Client: The target is a FlgD/Vpr Ig-like domain-containing protein from a candidate division KSB1 bacterium.

Target sequence: MRYQISEQGIVSLKIYNLLGQEVKLLLEKKQAPGVYSLKWNGMNNLGLSVPSGVYFLSIEVKNDKGVVFSQIKKMTLLR

Starting nanobody: QVQLAESGGGLVQAGGSLRLSCAASGRASRFFVMGWFRQAPGKERDFVAGIWVGFNYTYYADSVKGRFTITRDNYKNTLYLQMDSLKPEDTAVYYCKGVIQDSRTGEKYDVWGQGTLVTVSS

Predicted complex (target, then binder):
């Protein structure tokens, strides 16, 4: 998955299922503006495989003013 | 303090139609996901239909595909469920659910409505 950051801040990348429940925290760290790549291996926060299907990647950038960027991308997991 | 209020339930004959509404009120809120669930007497609350608000991506339980349609009016901040070709097994209390994202913290949490009864007679 490719994502772009326009403002520096704490970047949170999370996977959600169809019901809006968090499946995986992929990354939470400070990042500068730029274009980045990240891969999800289809495992949840407990390291267990999740079923094939539709999932959503949430991208948030947060600074001292709060959430300054938010984007959601749809993706399909095939096994 | 977001509140969800369902309306539109009632008694209808098999083969008939109903449209449920779920109005959101309270502090300015950003819904992440919204959906409908139902609970028949003596059963657990089951998923019916959902929508990812930012995408207009809709999804349905197999038992209602082709008969029910979920939509959302962003202007009115209202979620709808159009129920066509109703069957007696669709009889249940229908609940609206929203997943709210706090605009300051980014934290997500669930809000449920109080429910509206749908009775489908044969």
């Amino acid at each position: 998955m490719r994502y772009q950051i326009s403002e520096q801040g704490i970047v949170s990348l999370k996977i959600y299922n169809l019901l809006g429940q968090e499946v995986k925290l992929l990354l939470e760290k400070k990042q500068a503006p730029g274009v980045y790549s990240l891969k999800w291996n289809g495992m949840n926060n407990l390291g267990l495989s999740v079923p094939s299907g539709v999932y959503f990647l949430s991208i948030e950038v947060k600074n001292d003013k709060g959430v300054v960027f938010s984007q959601i991308k749809k993706m399909t997991l095939l096994r | 303090q977001v509140q969800l209020a369902e309306s539109g339930g009632g008694l209808v004959q098999a083969g008939g139609s109903l449209r449920l509404s779920c109005a959101a009120s309270g502090r300015a809120s950003r819904f992440f996901v919204m959906g409908w669930f139902r609970q028949a007497p003596g059963k657990e609350r089951d998923f019916v239909a959902g929508i990812w608000v930012g995408f207009n991506y809709t999804y349905y339980a197999d038992s209602v595909k082709g008969r029910f349609t979920i939509t959302r009016d962003n202007y009115k901040n209202t979620l709808y469920l159009q129920m066509d070709s109703l069957k007696p097994e669709d009889t249940a209390v229908y609940y609206c659910k929203g997943v709210i994202q706090d605009s300051r913290t980014g934290e997500k949490y669930d809000v449920w409505g109080q429910g509206t009864l749908v009775t489908v007679s044969s």

Consultant: All the structures and outcomes here are predicted rather than measured.

Client: Numbering sequentially along each chain, what does F32M in the binder's CDR1 do?

Consultant: It is predicted to be beneficial and becomes the baseline. F32 lies against target Y16 and I72, while methionine meets G20 and I72. Binder V33 and Y59 also gain contact with target L19, and binder R104 forms a backbone hydrogen bond with target V67. A flexible side chain may let the surfaces settle together.

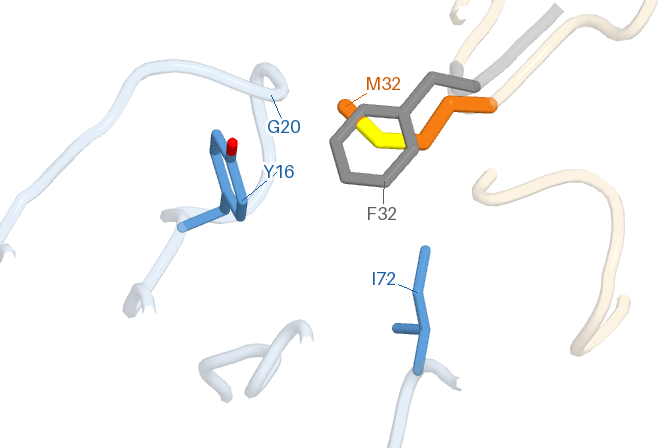
F32M near target Y16, G20 and I72, with the old side chain gray, the new one orange and target residues blue. Only one of the repeated predictions is pictured each time, with dashes for its possible hydrogen bonds; only those that persist from model to model count as bonds in the text.

Client: And V33L, next door?

Consultant: The calculation disfavors it, so V33 stays. Valine rests against target L19, but the leucine variant cannot be placed reliably. The longer side chain may not fit.

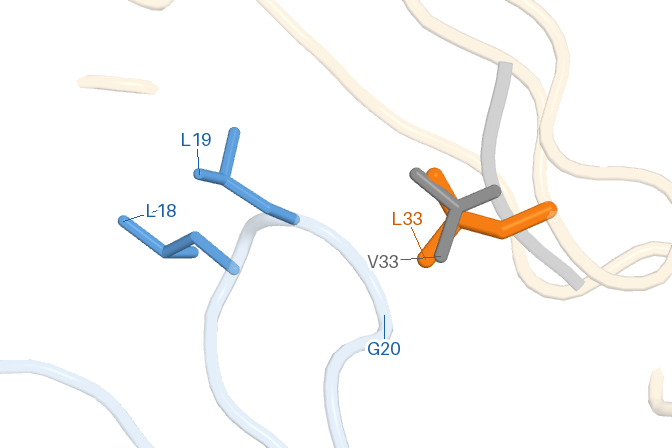
V33L beside target L18, L19 and G20.

Client: What about F55L in CDR2 with K108R in CDR3?

Consultant: This step is favored, and both edits carry forward. Leucine keeps the ring's contacts with target F56 and I72 but gives up K73 and K74. Arginine stays against target Y16, trades a hydrogen bond there for one to the G20 backbone, and avoids lysine's close approach to the like-charged target K14. Either edit could account for the gain, which comes although binder V33 and Y59 let go of target L19.

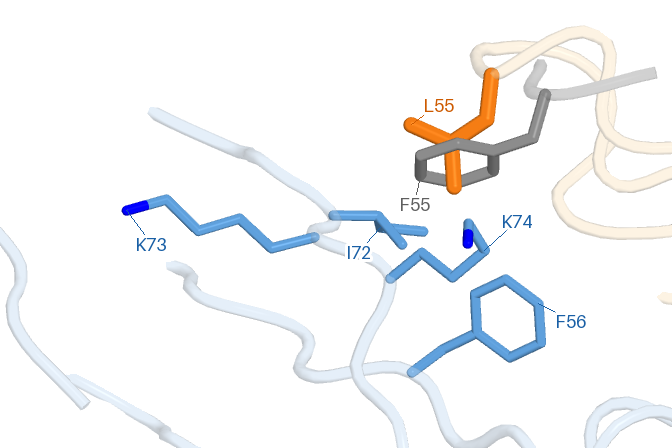
F55L with target F56, I72, K73 and K74.

Client: How do Y57Q in CDR2 and G106P in CDR3 fare?

Consultant: They are predicted to be strongly deleterious and are dropped. Binder Y57 covers target V54, F56 and K74, while G106 only grazes target E60 and V67. The variant has no trustworthy pose, so losing the ring and stiffening the loop are both just possible causes.

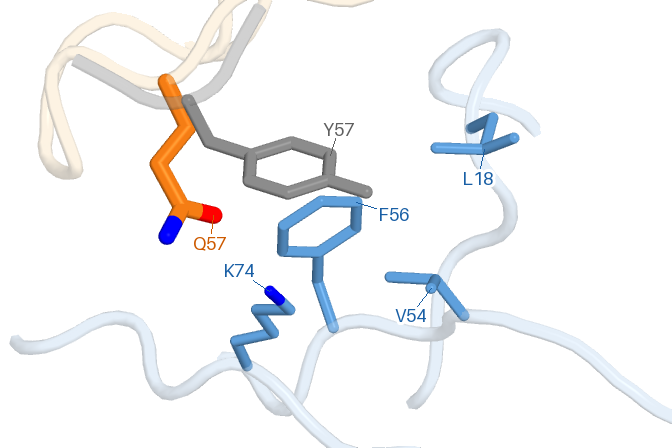
Y57Q near target L18, V54, F56 and K74.

Client: Suppose CDR2 takes Y57W and Y59L?

Consultant: The calculation strongly disfavors that pair, and the baseline holds. Besides altering the ring over target V54, F56 and K74, it removes a tyrosine that touches target L18 and hydrogen-bonds to its backbone. No dependable pose emerges to show which matters more.

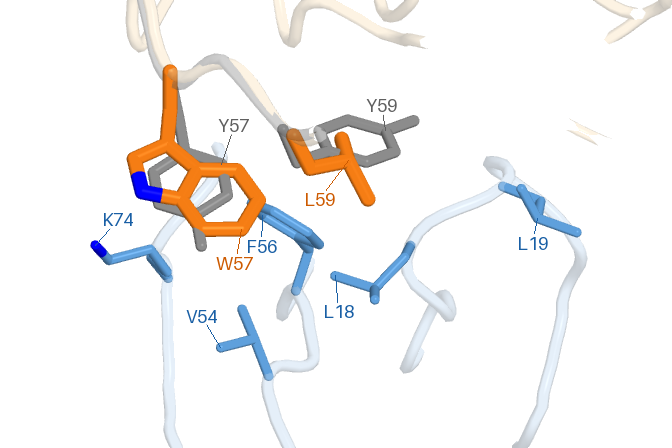
Y57W and Y59L with target L18, L19, V54, F56 and K74.

Client: What happens with R30H in CDR1 plus the reversion R108K?

Consultant: The step is predicted to be neutral, so neither is kept. Binder R30 only brushes target S70, and histidine finds no lasting partner. Lysine again hydrogen-bonds to target Y16 instead of G20 and sits near K14. This hints that F55L drives the earlier gain, though R30H clouds the comparison.

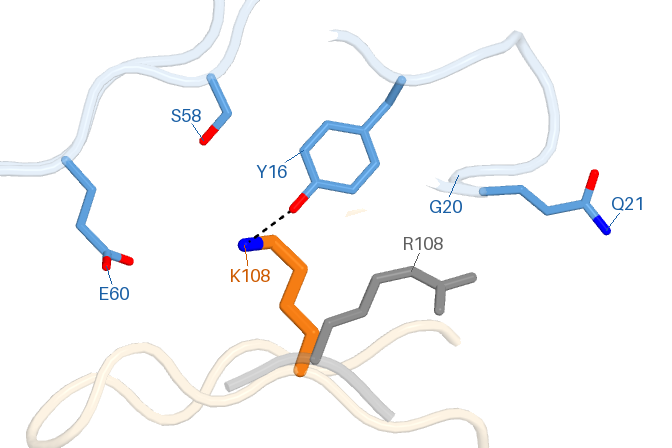
R108K among target Y16, G20, Q21, S58 and E60.

Client: And L55Y together with V99E in CDR3?

Consultant: That is heavily disfavored and left behind. Binder L55 sits on target F56 and I72, and V99 skims target L19 and G20, but the variant's placement is uncertain. A bulky phenol or an acid near backbone carbonyls could be responsible.

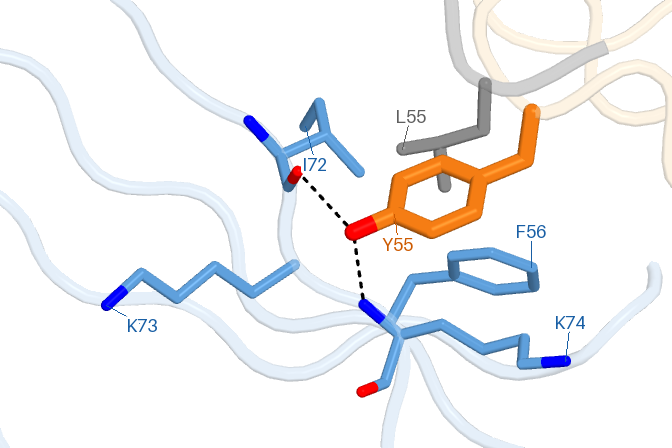
L55Y beside target F56, I72, K73 and K74.

Client: What about G54E in CDR2 with V99K?

Consultant: These are predicted to be strongly beneficial, and both join the baseline. Unlike valine, lysine lies along target Y16 and G20 and donates a hydrogen bond to the G20 backbone. Binder R108 shifts from that backbone to a hydrogen bond with target Y16, near K14, and binder Q101 gains one to target S70. E54 lightly touches target Q71 and I72, where glycine has no steady contact. Lysine's reach looks like the better explanation, but the edits are not separated.

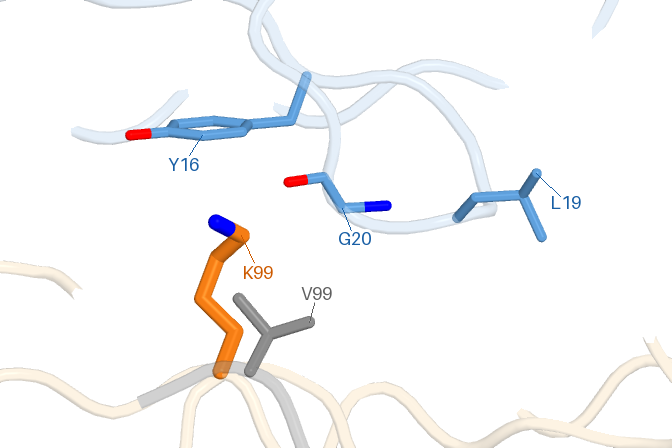
V99K with target Y16, L19 and G20.

Client: How does CDR2 respond to W52L and L55M?

Consultant: The calculation strongly disfavors them, so neither stays. Binder W52 spans target Y16, L18, G20, F56 and I72 and hydrogen-bonds to the L18 backbone, while binder L55 meets F56, I72 and K74. Leucine probably cannot replace so broad a ring, although the variant lacks a reliable pose and L55M may contribute.

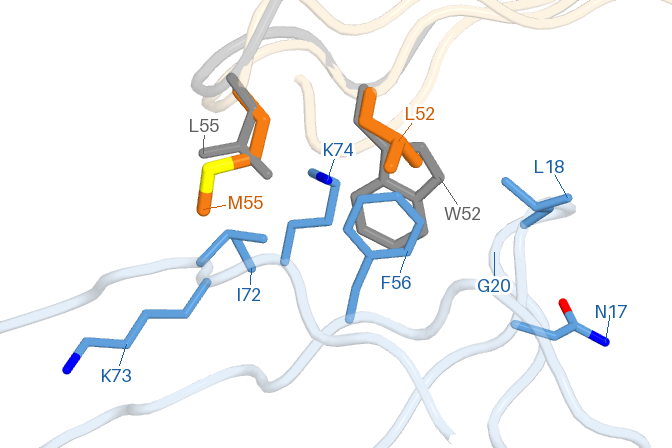
W52L and L55M laid onto the earlier design's pose, with target N17, L18, G20, F56, I72, K73 and K74.

Client: What of Y57H with G106K?

Consultant: A large deleterious effect is predicted, leaving the baseline unchanged. Histidine keeps target F56 and K74 but loses V54. Lysine leans on target V67, and the hydrogen bonds from binder Q101 and T105 to target S70 and K62 disappear. Reduced hydrophobic coverage and a disturbed CDR3 are both plausible costs.

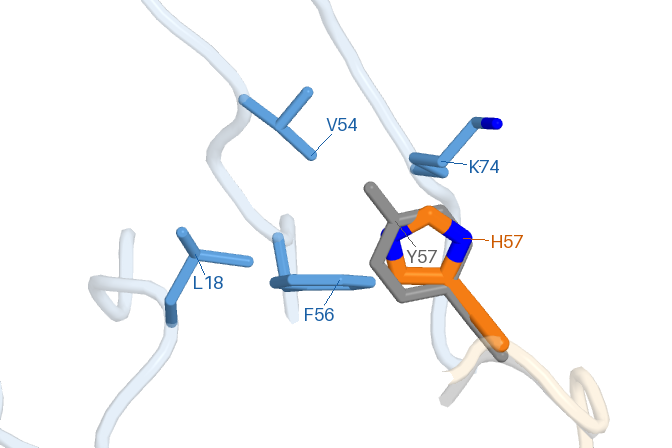
Y57H near target L18, V54, F56 and K74.

Client: And A28I in CDR1 with Q101T in CDR3?

Consultant: The pair is favored and forms the new baseline. Neither residue at 28 holds contact with the target, and threonine gives up glutamine's hydrogen bonds to target E60 and S70, so local contacts don't explain the gain. Elsewhere, binder M32 regains target I72, while binder E54 and S103 hydrogen-bond to the backbones of target I72 and V67, respectively. Binder R30 and K99 lose their hydrogen bonds. The loops may simply sit better overall.

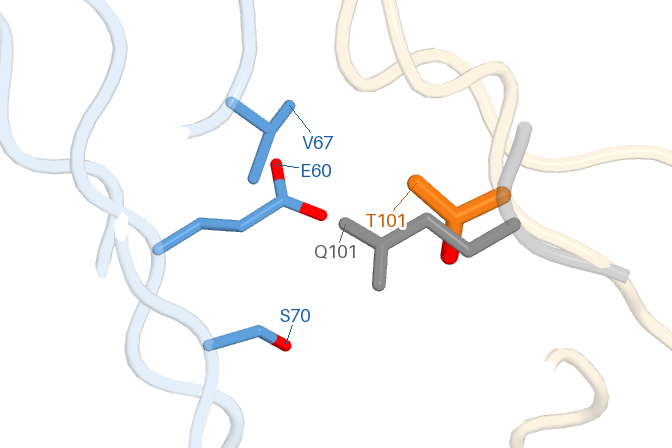
Q101T with target E60, V67 and S70.

Client: What comes of L55K plus S103T in CDR3?

Consultant: It is predicted to be strongly deleterious and is discarded. T103 preserves the backbone bond to target V67, so suspicion falls on K55. It touches target I72 and bonds to its backbone, but abandons F56 and K74, and binder E54 stops resting on I72. A positive charge may suit this greasy, lysine-edged patch poorly.

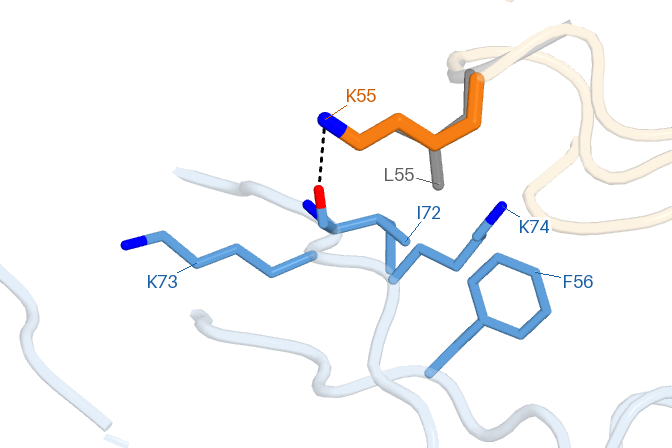
L55K against target F56, I72, K73 and K74.

Client: How about E54F alone?

Consultant: The calculation disfavors it, and E54 remains. Glutamate lies against target I72 and hydrogen-bonds to its backbone, whereas phenylalanine hardly reaches it. The ring apparently offers nothing to replace that bond.

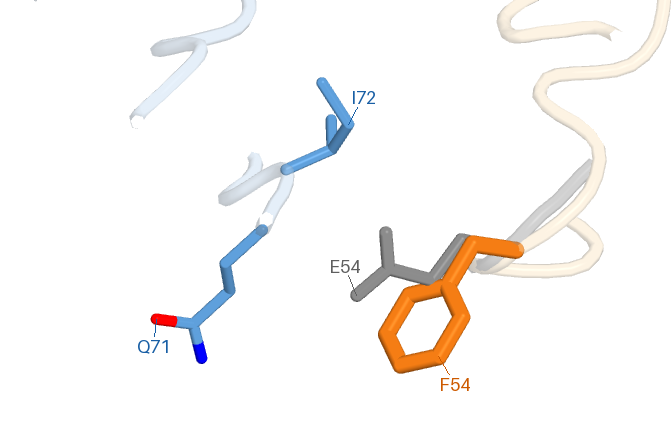
E54F beside target Q71 and I72.

Client: And L55F combined with R108S?

Consultant: This step is strongly disfavored and not adopted. Binder R108 now lies on target Y16, hydrogen-bonds to Y16 and S58, and forms a salt bridge with E60; serine merely grazes Y16. Phenylalanine adds target K73 to leucine's contacts, but binder E54 loses its hold on I72. Either loss could matter.

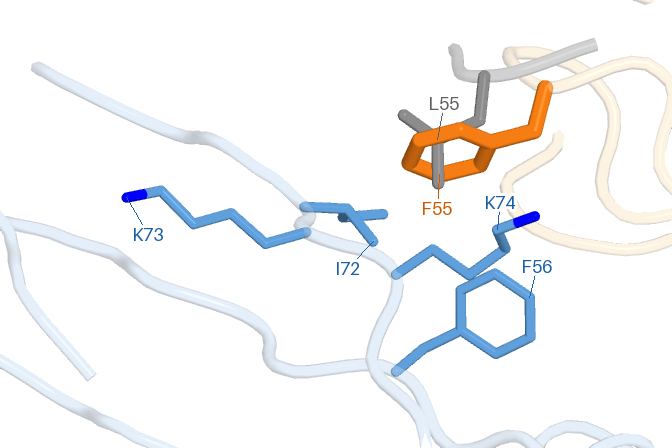
L55F with target F56, I72, K73 and K74.

Client: What does L55F do by itself?

Consultant: It too is predicted to be strongly deleterious, so L55 stays. The ring again reaches target K73, and binder Y57 gains target L18, yet binder E54 loses its packing and hydrogen bond at target I72. The extra bulk may displace that neighbor. This edit suffices for a large drop, leaving the cost of R108S unknown.

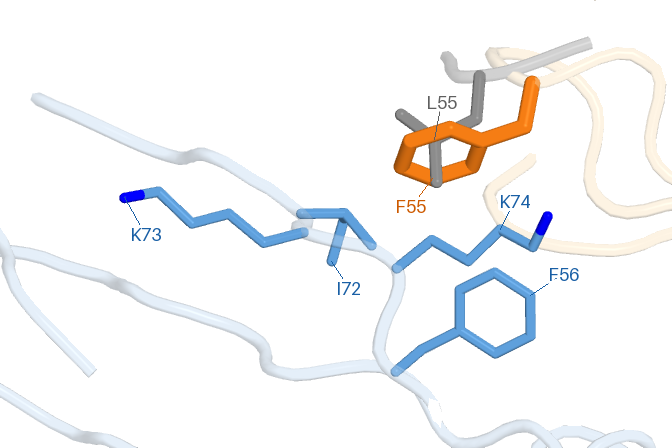
L55F as a single edit, near target F56, I72, K73 and K74.

Client: And Y59H in CDR2?

Consultant: That one is predicted to be neutral, and the baseline keeps Y59. Histidine still touches target L18 but lacks tyrosine's hydrogen bond to its backbone, suggesting that the bond is dispensable.

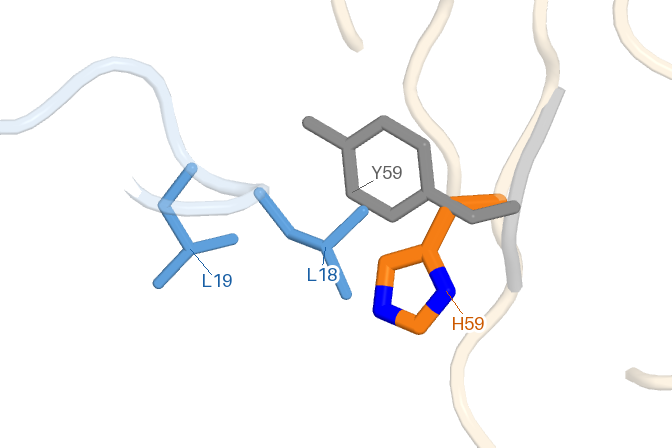
Y59H beside target L18 and L19.

Client: Which design comes out best overall?

Consultant: The baseline carrying A28I, F32M, G54E, F55L, V99K, Q101T and K108R. The calculation strongly favors it over the start and models its interface with confidence.

Final sequence: QVQLAESGGGLVQAGGSLRLSCAASGRISRFMVMGWFRQAPGKERDFVAGIWVELNYTYYADSVKGRFTITRDNYKNTLYLQMDSLKPEDTAVYYCKGKITDSRTGERYDVWGQGTLVTVSS

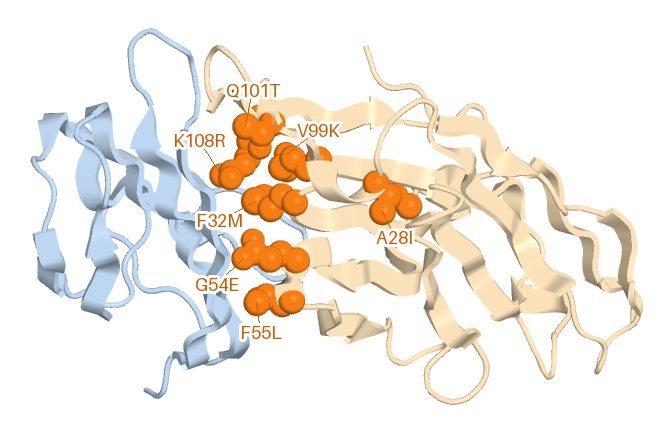
The final complex, with the target pale blue, the binder pale orange and side chains that differ from the start as orange spheres.

Client: So what does this target want from a binder?

Consultant: The predictions favor well-fitted hydrophobic cover over target Y16, L18, V54, F56 and I72. The binder supplies it through a broad W52, an aromatic Y57, a flexible M32 and a compact L55, with framework F47 on target L19. Position 59 accepts tyrosine or histidine.

Around that core, the favored designs have long polar side chains: E54 bonding to the target's I72 backbone, K99 against target G20, and R108 reaching target Y16, S58 and E60, though lysine at 108 looks comparable in an earlier baseline. The backbones of binder S103 and T105 fasten CDR3 to target V67 and K62.

Single edits argue against phenylalanine at 54 or 55 and leucine at 33. Paired edits warn, less certainly, against replacing W52 or Y57, putting lysine or tyrosine at 55, placing an acid at 99, or giving up G106. In these predictions, a side chain that touches more of the target can still be disfavored when its neighbor loses contact.